# Substitutions at the interface of a minibinder with an NlpC/P60 domain

The starting design is a 78-residue minibinder that meets its target through several β-strands and the loops around them. The target is an NlpC/P60 domain-containing protein from Actinomycetes, and the sequence used may represent just one domain of it.

Target sequence: MVHIRGAVVAAVWAAVLAGPGAGPAAAAPLSAPGRGGPRTVLPAVRPLGDRLEPAIRYAMAHLGDPFAIGGAGPRRWDCSGLVQQAYRRAGVRLPRIAADQYRATKRIPRRSLRRGDLVFWSGNGRASGVHHVAVYLGGERYIEAPRPGFKVRVSAFSRYRPNLYGRVG

Starting design: MKFKKVKFKSVSIRQLSDDRFHVLLELEDGTVIDVTADLEPSDDDPANSFVLVAEDGTRIRFRGFLSSIGKATEVFIA

Predicted starting complex, target first:
Amino acid sequence: MVHIRGAVVAAVWAAVLAGPGAGPAAAAPLSAPGRGGPRTVLPAVRPLGDRLEPAIRYAMAHLGDPFAIGGAGPRRWDCSGLVQQAYRRAGVRLPRIAADQYRATKRIPRRSLRRGDLVFWSGNGRASGVHHVAVYLGGERYIEAPRPGFKVRVSAFSRYRPNLYGRVG
Amino acid sequence: MKFKKVKFKSVSIRQLSDDRFHVLLELEDGTVIDVTADLEPSDDDPANSFVLVAEDGTRIRFRGFLSSIGKATEVFIA
């Protein structure tokens, strides 16, 4: 009697994806316009965040790439090198140095942060003290090339809170 | 851990490999530290810093790391 014992326990950890406990309500029918004939369609106003989605996609594609001093790609990064190349994918040219990236943005308050904005760390609360930069993802999360010994990752404000915030464009 | 903050004229940190770095540090008193050092693994929660360990065991911590130009605003030695 041959027992084949291969227990491949693929423990797929379901992320905490607990949605609301209620099932979706039955969908109402899509609104019927009730009009024949063509209508003038106003151009959609794009939020600034949608224009920066190519930057976020680029940065996310580099998750796990090693940090390197002076790194500006294609597979090794420092903080401002990653941001610079990510924003280039959205058609935005940023300076190479994090402090200059902050100076190139419109300063915004924390409460105005939205996905695609830049978050900064400054030792003196001013541009001259800026030593780190990352791309904001929403939800108090950001993507960064952090420091020697680490790789490009998503981090939370609870780990290391930025104190300056900037918007391109 | 007995890190003491040092006053310095200049610092240059150049990465040689994933784990190895060259540090050129000139202290305000004119002392020059010119070493190759290895990255100390870190569980660094409170500040975005890192530690290098020279061949003689000297430990050098950097804070305010300006990674694009290989500088730091604060240096500590143990």

All structures and binding outcomes described here are computational predictions, and none comes from an assay.

The binder rests mainly against target loops. Its I13 and Q15 lie against target I69, its L39 and F50 against target P148, and its F21 spans both. A binder loop running from F65 to S68 reaches target F67, G70, D78 and H131. Binder D18 and D45 form salt bridges with target R76 and R159, respectively.

Each step makes one or two substitutions in the running best, initially the starting design, and is judged against it.

## 1. A47→P and S67→A

Carrying A47→P and S67→A, the binder is predicted to bind the target more readily. Loop residue A47 has no stable contact, whereas the proline lies against target Y160 and forms a backbone hydrogen bond to target R147. Nearby, binder D44 gains salt bridges with target R147 and R153 and a contact with F150. In the other loop, A67 keeps the serine's contacts with target F67 and D78 and its main-chain hydrogen bond with G70. This step alone cannot apportion the gain, and both substitutions are carried forward.

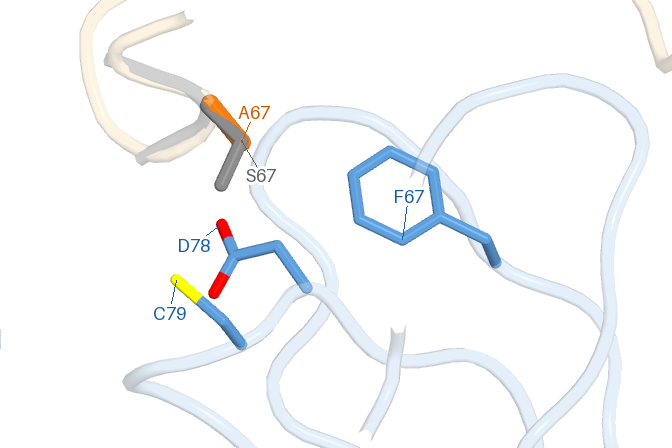
Binder S67→A beside target F67, D78 and C79, with the old side chain in gray, the new one in orange and target residues in blue. These views use one predicted model apiece and draw its polar contacts as dashes; some don't hold up in repeat predictions, and the text doesn't count them.

## 2. P47→A

Should P47→A be made, recognition of the target is expected to deteriorate. The restored alanine loses the hydrogen bond to target R147 and only grazes Y160, while binder S42 loses its packing against target F150. This reversal isolates a contribution from the proline, whose ring may hold the loop in a shape suited to those contacts. P47 stays.

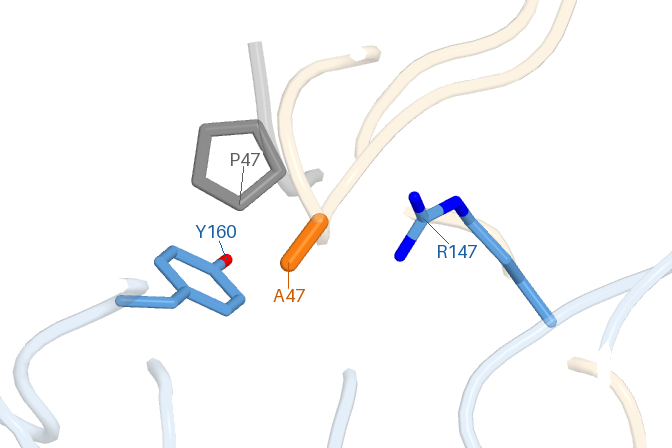
Binder P47→A near target R147 and Y160, with the earlier binder superimposed on the new pose.

## 3. R20→T and A54→D

Introduced together, R20→T and A54→D are a setback for predicted binding. The positions lie on the second and fourth strands, and neither holds a lasting contact with the target before or after. Both substitutions make the binder more negative, but the contacts do not explain the loss, and neither is kept.

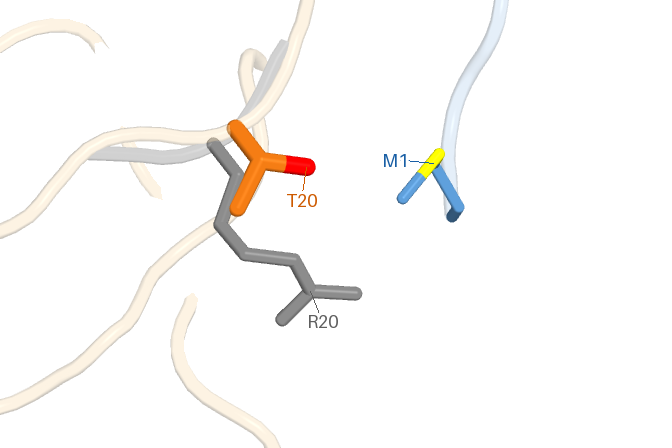
Binder R20→T, shown with target M1.

## 4. G64→Y

The computed effect of G64→Y on binding is favorable. The loop glycine only brushes target H131, whereas the tyrosine settles against both H131 and G123. A large aromatic side chain presumably covers surface that glycine cannot reach. The gain comes even though neighboring binder F65 loses contact with target F67 and P148. Y64 joins the running best.

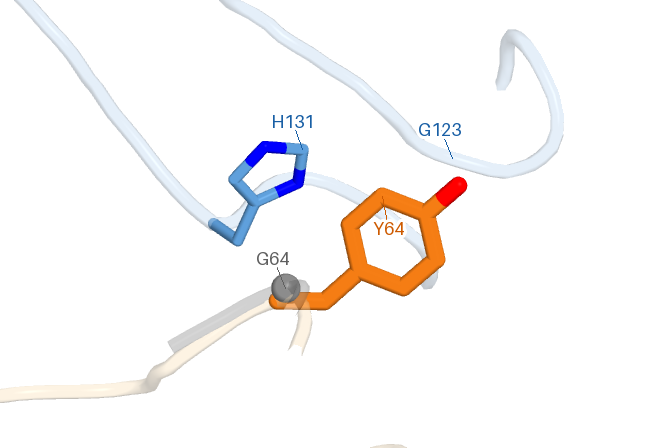
Binder G64→Y beside target G123 and H131.

## 5. S42→D

Where S42→D is made, the binder's modelled affinity slips. Serine and aspartate at this loop position both make only glancing contact with target R147 and F150, so the added carboxylate forms no salt bridge despite the nearby arginine. The contacts offer no clear cause for the decline, and S42 is retained.

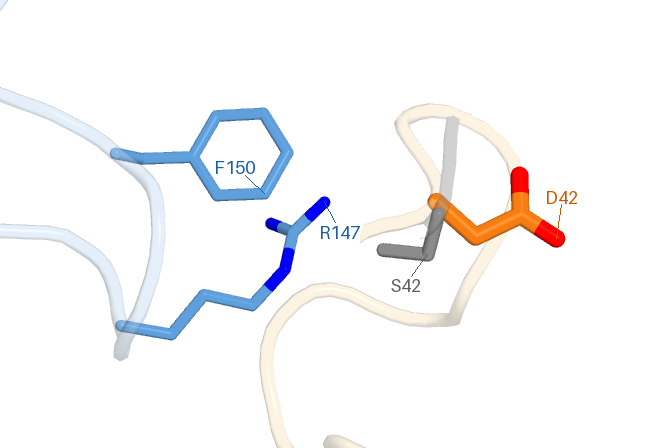
Binder S42→D near target R147 and F150.

## 6. D45→Y

With D45→Y, the binder is predicted to bind about as before. In the running best, this loop aspartate no longer forms its original salt bridge and merely skirts target R147 and R159. The tyrosine is similarly peripheral, just reaching R147, although binder F65 regains contact with target P148. Position 45 seems to contribute little at this stage, and the substitution is not adopted.

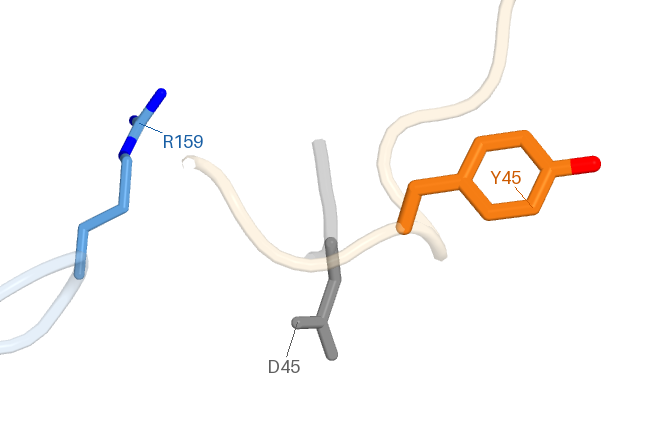
Binder D45→Y, shown with target R159.

## 7. F65→L

Should F65→L be made, predicted recognition of the target improves greatly. The loop phenylalanine has come to rest on target I69 alone, whereas leucine touches F67, I69 and P148 together. Binder Q15 gives up its packing against target I69.

Phenylalanine reaches all three residues in the starting design, before Y64 is introduced. A plausible reading is therefore that the smaller, branched leucine fits this hydrophobic patch better alongside the tyrosine. L65 is carried forward.

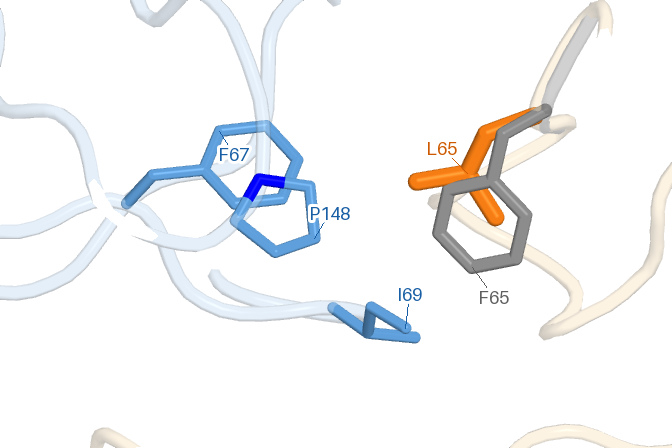
Binder F65→L among target F67, I69 and P148.

## 8. L39→G

Introduced into the third strand, L39→G is a severe setback for modelled binding. Leucine presses against target P148, whereas glycine scarcely reaches G149, and the binder adopts a different pose. Removing the side chain probably costs hydrophobic packing, and the flexibility of glycine may also weaken the strand. L39 remains.

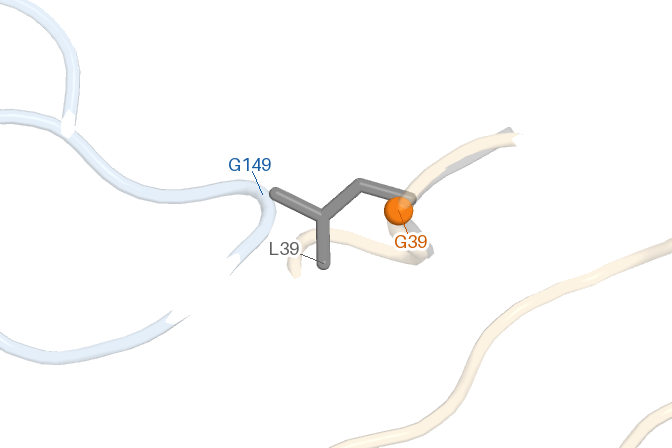
Binder L39→G near target G149, with the earlier binder superimposed on the new pose.

## 9. F50→I

The predicted effect of F50→I on binding is essentially null. On the fourth strand, isoleucine preserves the contact with target P148 and adds one with R147. Binder S42 and D44 gain contacts with target F150, and D44 pairs with R147, but binder L65 loses target F67 and binder S68 loses target R96. These changes may roughly cancel. The running best keeps F50.

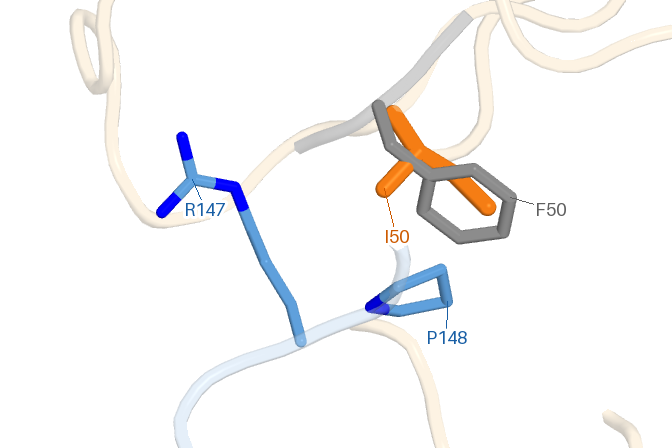
Binder F50→I beside target R147 and P148.

## 10. F50→V

Where F50→V is made, computed affinity falls. Valine still touches target P148, but the pose shifts. Binder L65 and S68 lose the same contacts as in the previous step, while binder A67 gains one with target I69. Since isoleucine is tolerated, an aromatic ring appears unnecessary at position 50, and valine may simply be too small to keep the binder seated. It is not retained.

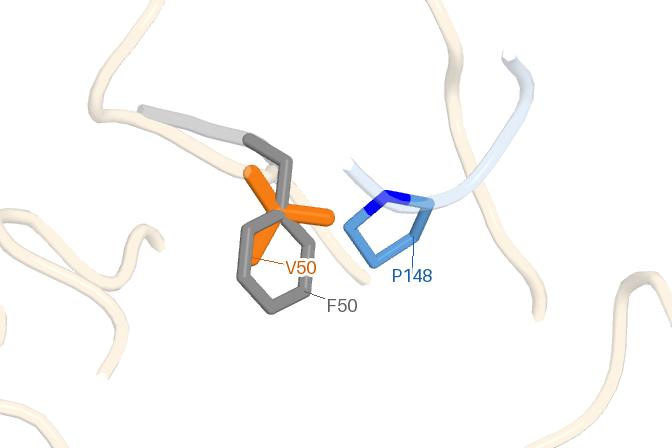
Binder F50→V beside target P148.

## 11. D18→R

Bearing D18→R, the binder is expected to bind much as it did. The loop aspartate's salt bridge with target R76 disappears, and the arginine finds no regular partner. Binder Y64 also loses target G123, while binder S42 and D44 gain contacts with target F150, and D44 forms a salt bridge with R147. Either the original salt bridge matters little or these gains offset its loss. The running best is unchanged.

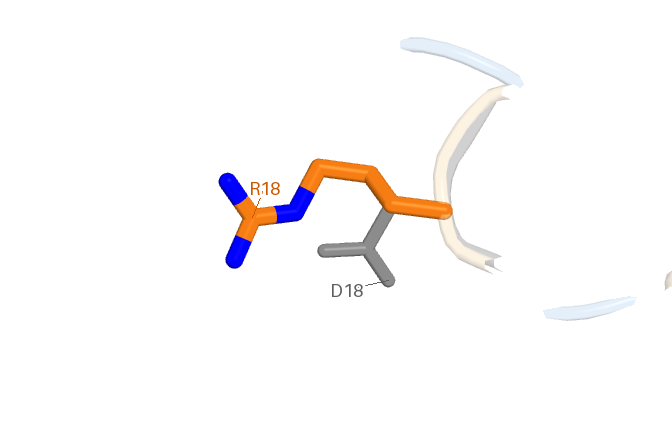
Binder D18→R, with the earlier binder superimposed on the new pose and no target residue near enough to be drawn.

## 12. F50→V and Y64→F

Should F50→V and Y64→F be combined, predicted recognition deteriorates sharply. In the running best, F50 meets target P148 and Y64 meets target G123 and H131. The variant cannot be placed reliably on the target, so its contacts are unknown. Valine is already unfavorable alone, and removing the tyrosine hydroxyl may add to the damage, but Y64→F is not examined separately. Neither is kept.

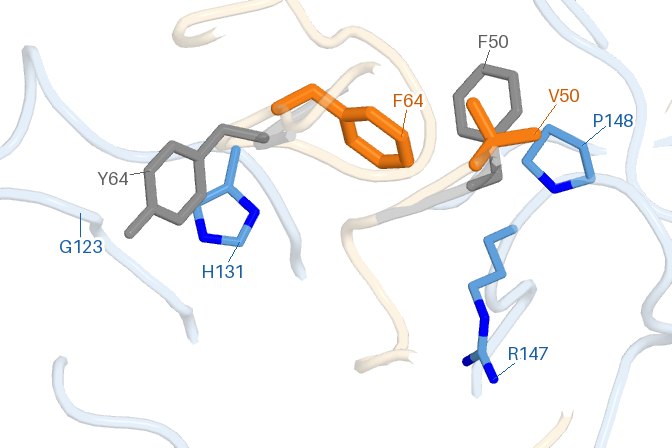
Binder Y64→F and F50→V with target G123, H131, R147 and P148, the variant being superimposed on the earlier design's pose.

## 13. F50→L and S68→W

Introduced as a pair, F50→L and S68→W are a major setback for computed binding. Leucine maintains the strand's contact with target P148. In the loop, the serine's backbone hydrogen bond to target D78 and its contact with R96 give way to tryptophan resting against I97.

The binder shifts, and its I13, Q15 and L65 lose their packing with target I69, A68 and F67, respectively. New contacts from binder P41, S42 and N48 to target F150, R147 and P146 evidently do not compensate. The bulky indole may displace the loop, although the two substitutions cannot be separated here. Both are discarded.

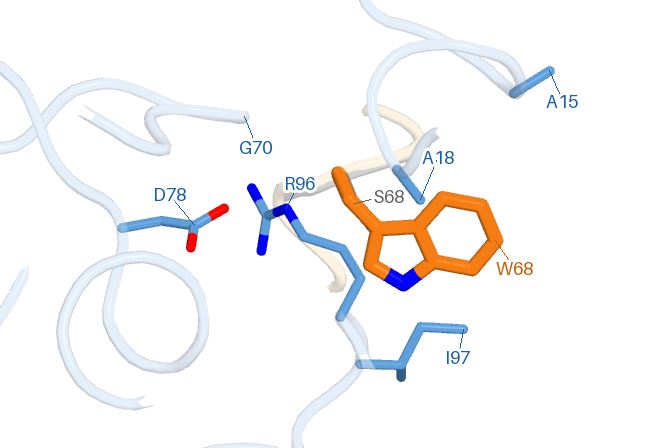
Binder S68→W with target residues including G70, D78, R96 and I97, the earlier binder being superimposed on the new pose.

## 14. S68→R

The modelled effect of S68→R on binding is strongly unfavorable. Arginine lies against target R96 and I97, bringing two positive charges close together, and the backbone hydrogen bond to target D78 is lost. The binder's own I69 also loses target I97, although binder Q15 regains packing with target I69 and binder S49 a hydrogen bond to target R147.

Charge repulsion is a likely contributor. Since the variant with uncharged tryptophan also lacks the bond to D78, size may matter as well. S68 stays.

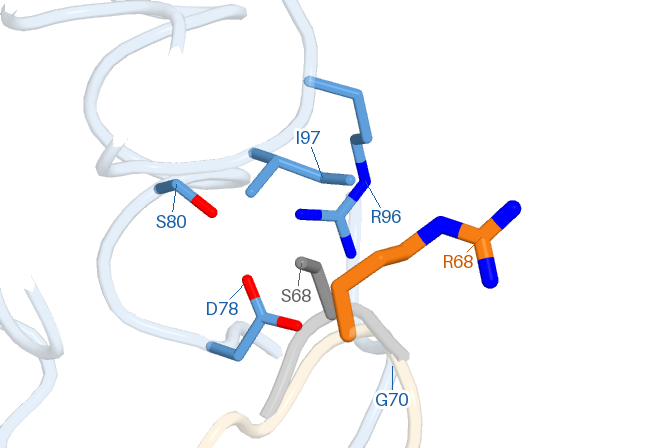
Binder S68→R among target G70, D78, S80, R96 and I97.

## 15. I13→L

Where I13→L is made, predicted affinity is approximately preserved. Both isomers reach target I69 from the first strand, suggesting that this contact accepts either branching pattern in a hydrophobic side chain of this size. The running best retains I13.

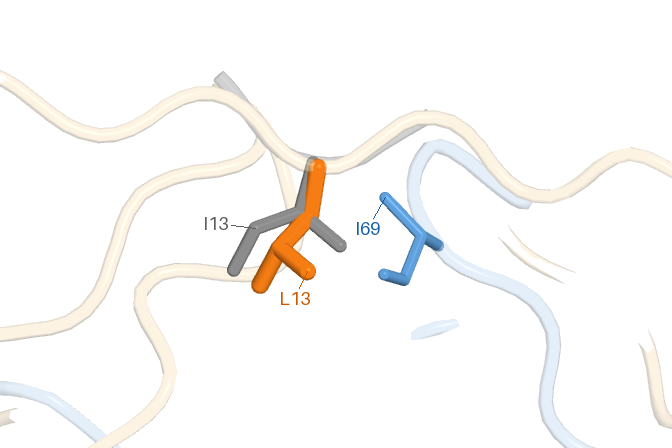
Binder I13→L beside target I69.

## 16. L66→T and A67→Y

With L66→T and A67→Y, the binder is predicted to bind far less readily. Threonine gives up the leucine's contact with target H131 and only skims I97. Tyrosine keeps target F67 and D78 and adds I69 and P148, but the main-chain hydrogen bond with G70 is lost.

The pose moves, separating binder Y64 from target G123 and binder L65 from target F67 and P148. The new ring may compete with L65 for the same patch, though either loop substitution could contribute to the loss. Neither is adopted.

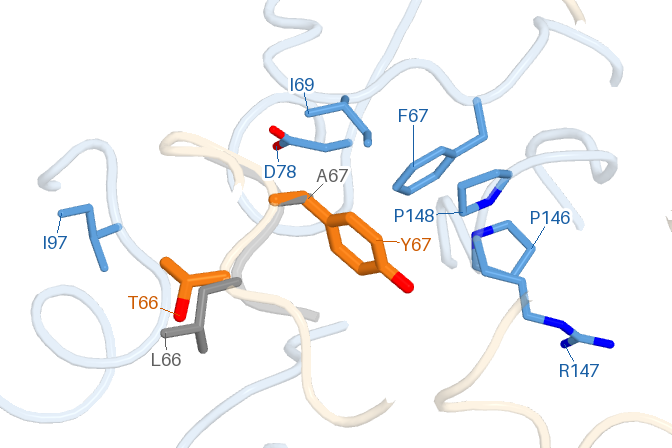
Binder A67→Y and L66→T with target F67, I69, D78, I97, P146, R147 and P148.

## 17. A67→L

Should A67→L be made, recognition is expected to deteriorate markedly. Leucine retains the contacts with target F67 and D78 and reaches C79, and binder P47 gains target H132. However, the hydrogen bond with target G70 again disappears, along with the same contacts of binder Y64 and L65. Serine and alanine both permit that bond, which suggests that larger side chains hold the loop's backbone away from the target. A67 is retained.

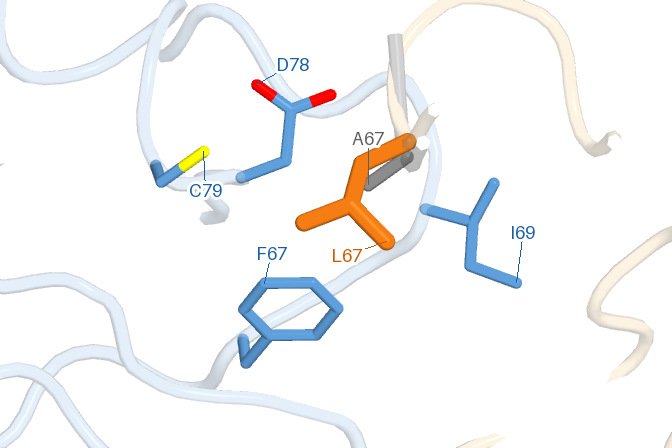
Binder A67→L beside target F67, I69, D78 and C79.

## The final design and what the target favors

The best design overall is the one reached in step 7. It carries A47→P, G64→Y, F65→L and S67→A, has a confidently modelled interface, and is predicted to bind far better than the starting design.

Final design: MKFKKVKFKSVSIRQLSDDRFHVLLELEDGTVIDVTADLEPSDDDPPNSFVLVAEDGTRIRFRYLLASIGKATEVFIA

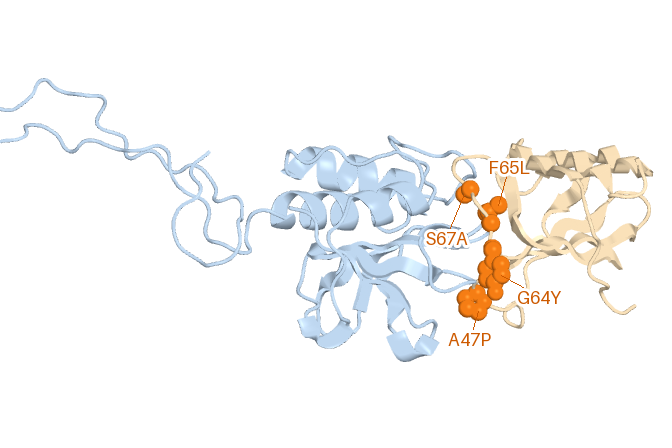
The final complex, with the target in pale blue, the binder in pale orange and side chains that differ from the start as orange spheres.

The predictions favor hydrophobic cover over target F67, I69 and P148, supplied by binder I13, F21, L39, F50 and L65. Leucine is much preferred to phenylalanine at 65 when Y64 is present, and to glycine at 39. Position 13 accepts isoleucine or leucine, and position 50 phenylalanine or isoleucine. Around this patch, the models favor tyrosine at 64, against target G123 and H131, and proline at 47, against target R147 and Y160.

Binder positions 67 and 68 appear to need small side chains, here alanine and serine, that allow backbone hydrogen bonds with target G70 and D78. By contrast, the binder's acidic D18 and D45 can each be replaced with little predicted effect. The predictions argue against aspartate at 42, shrinking 39 to glycine or 50 to valine, adding bulk at 67, and placing a large, positively charged side chain at 68, next to target R96.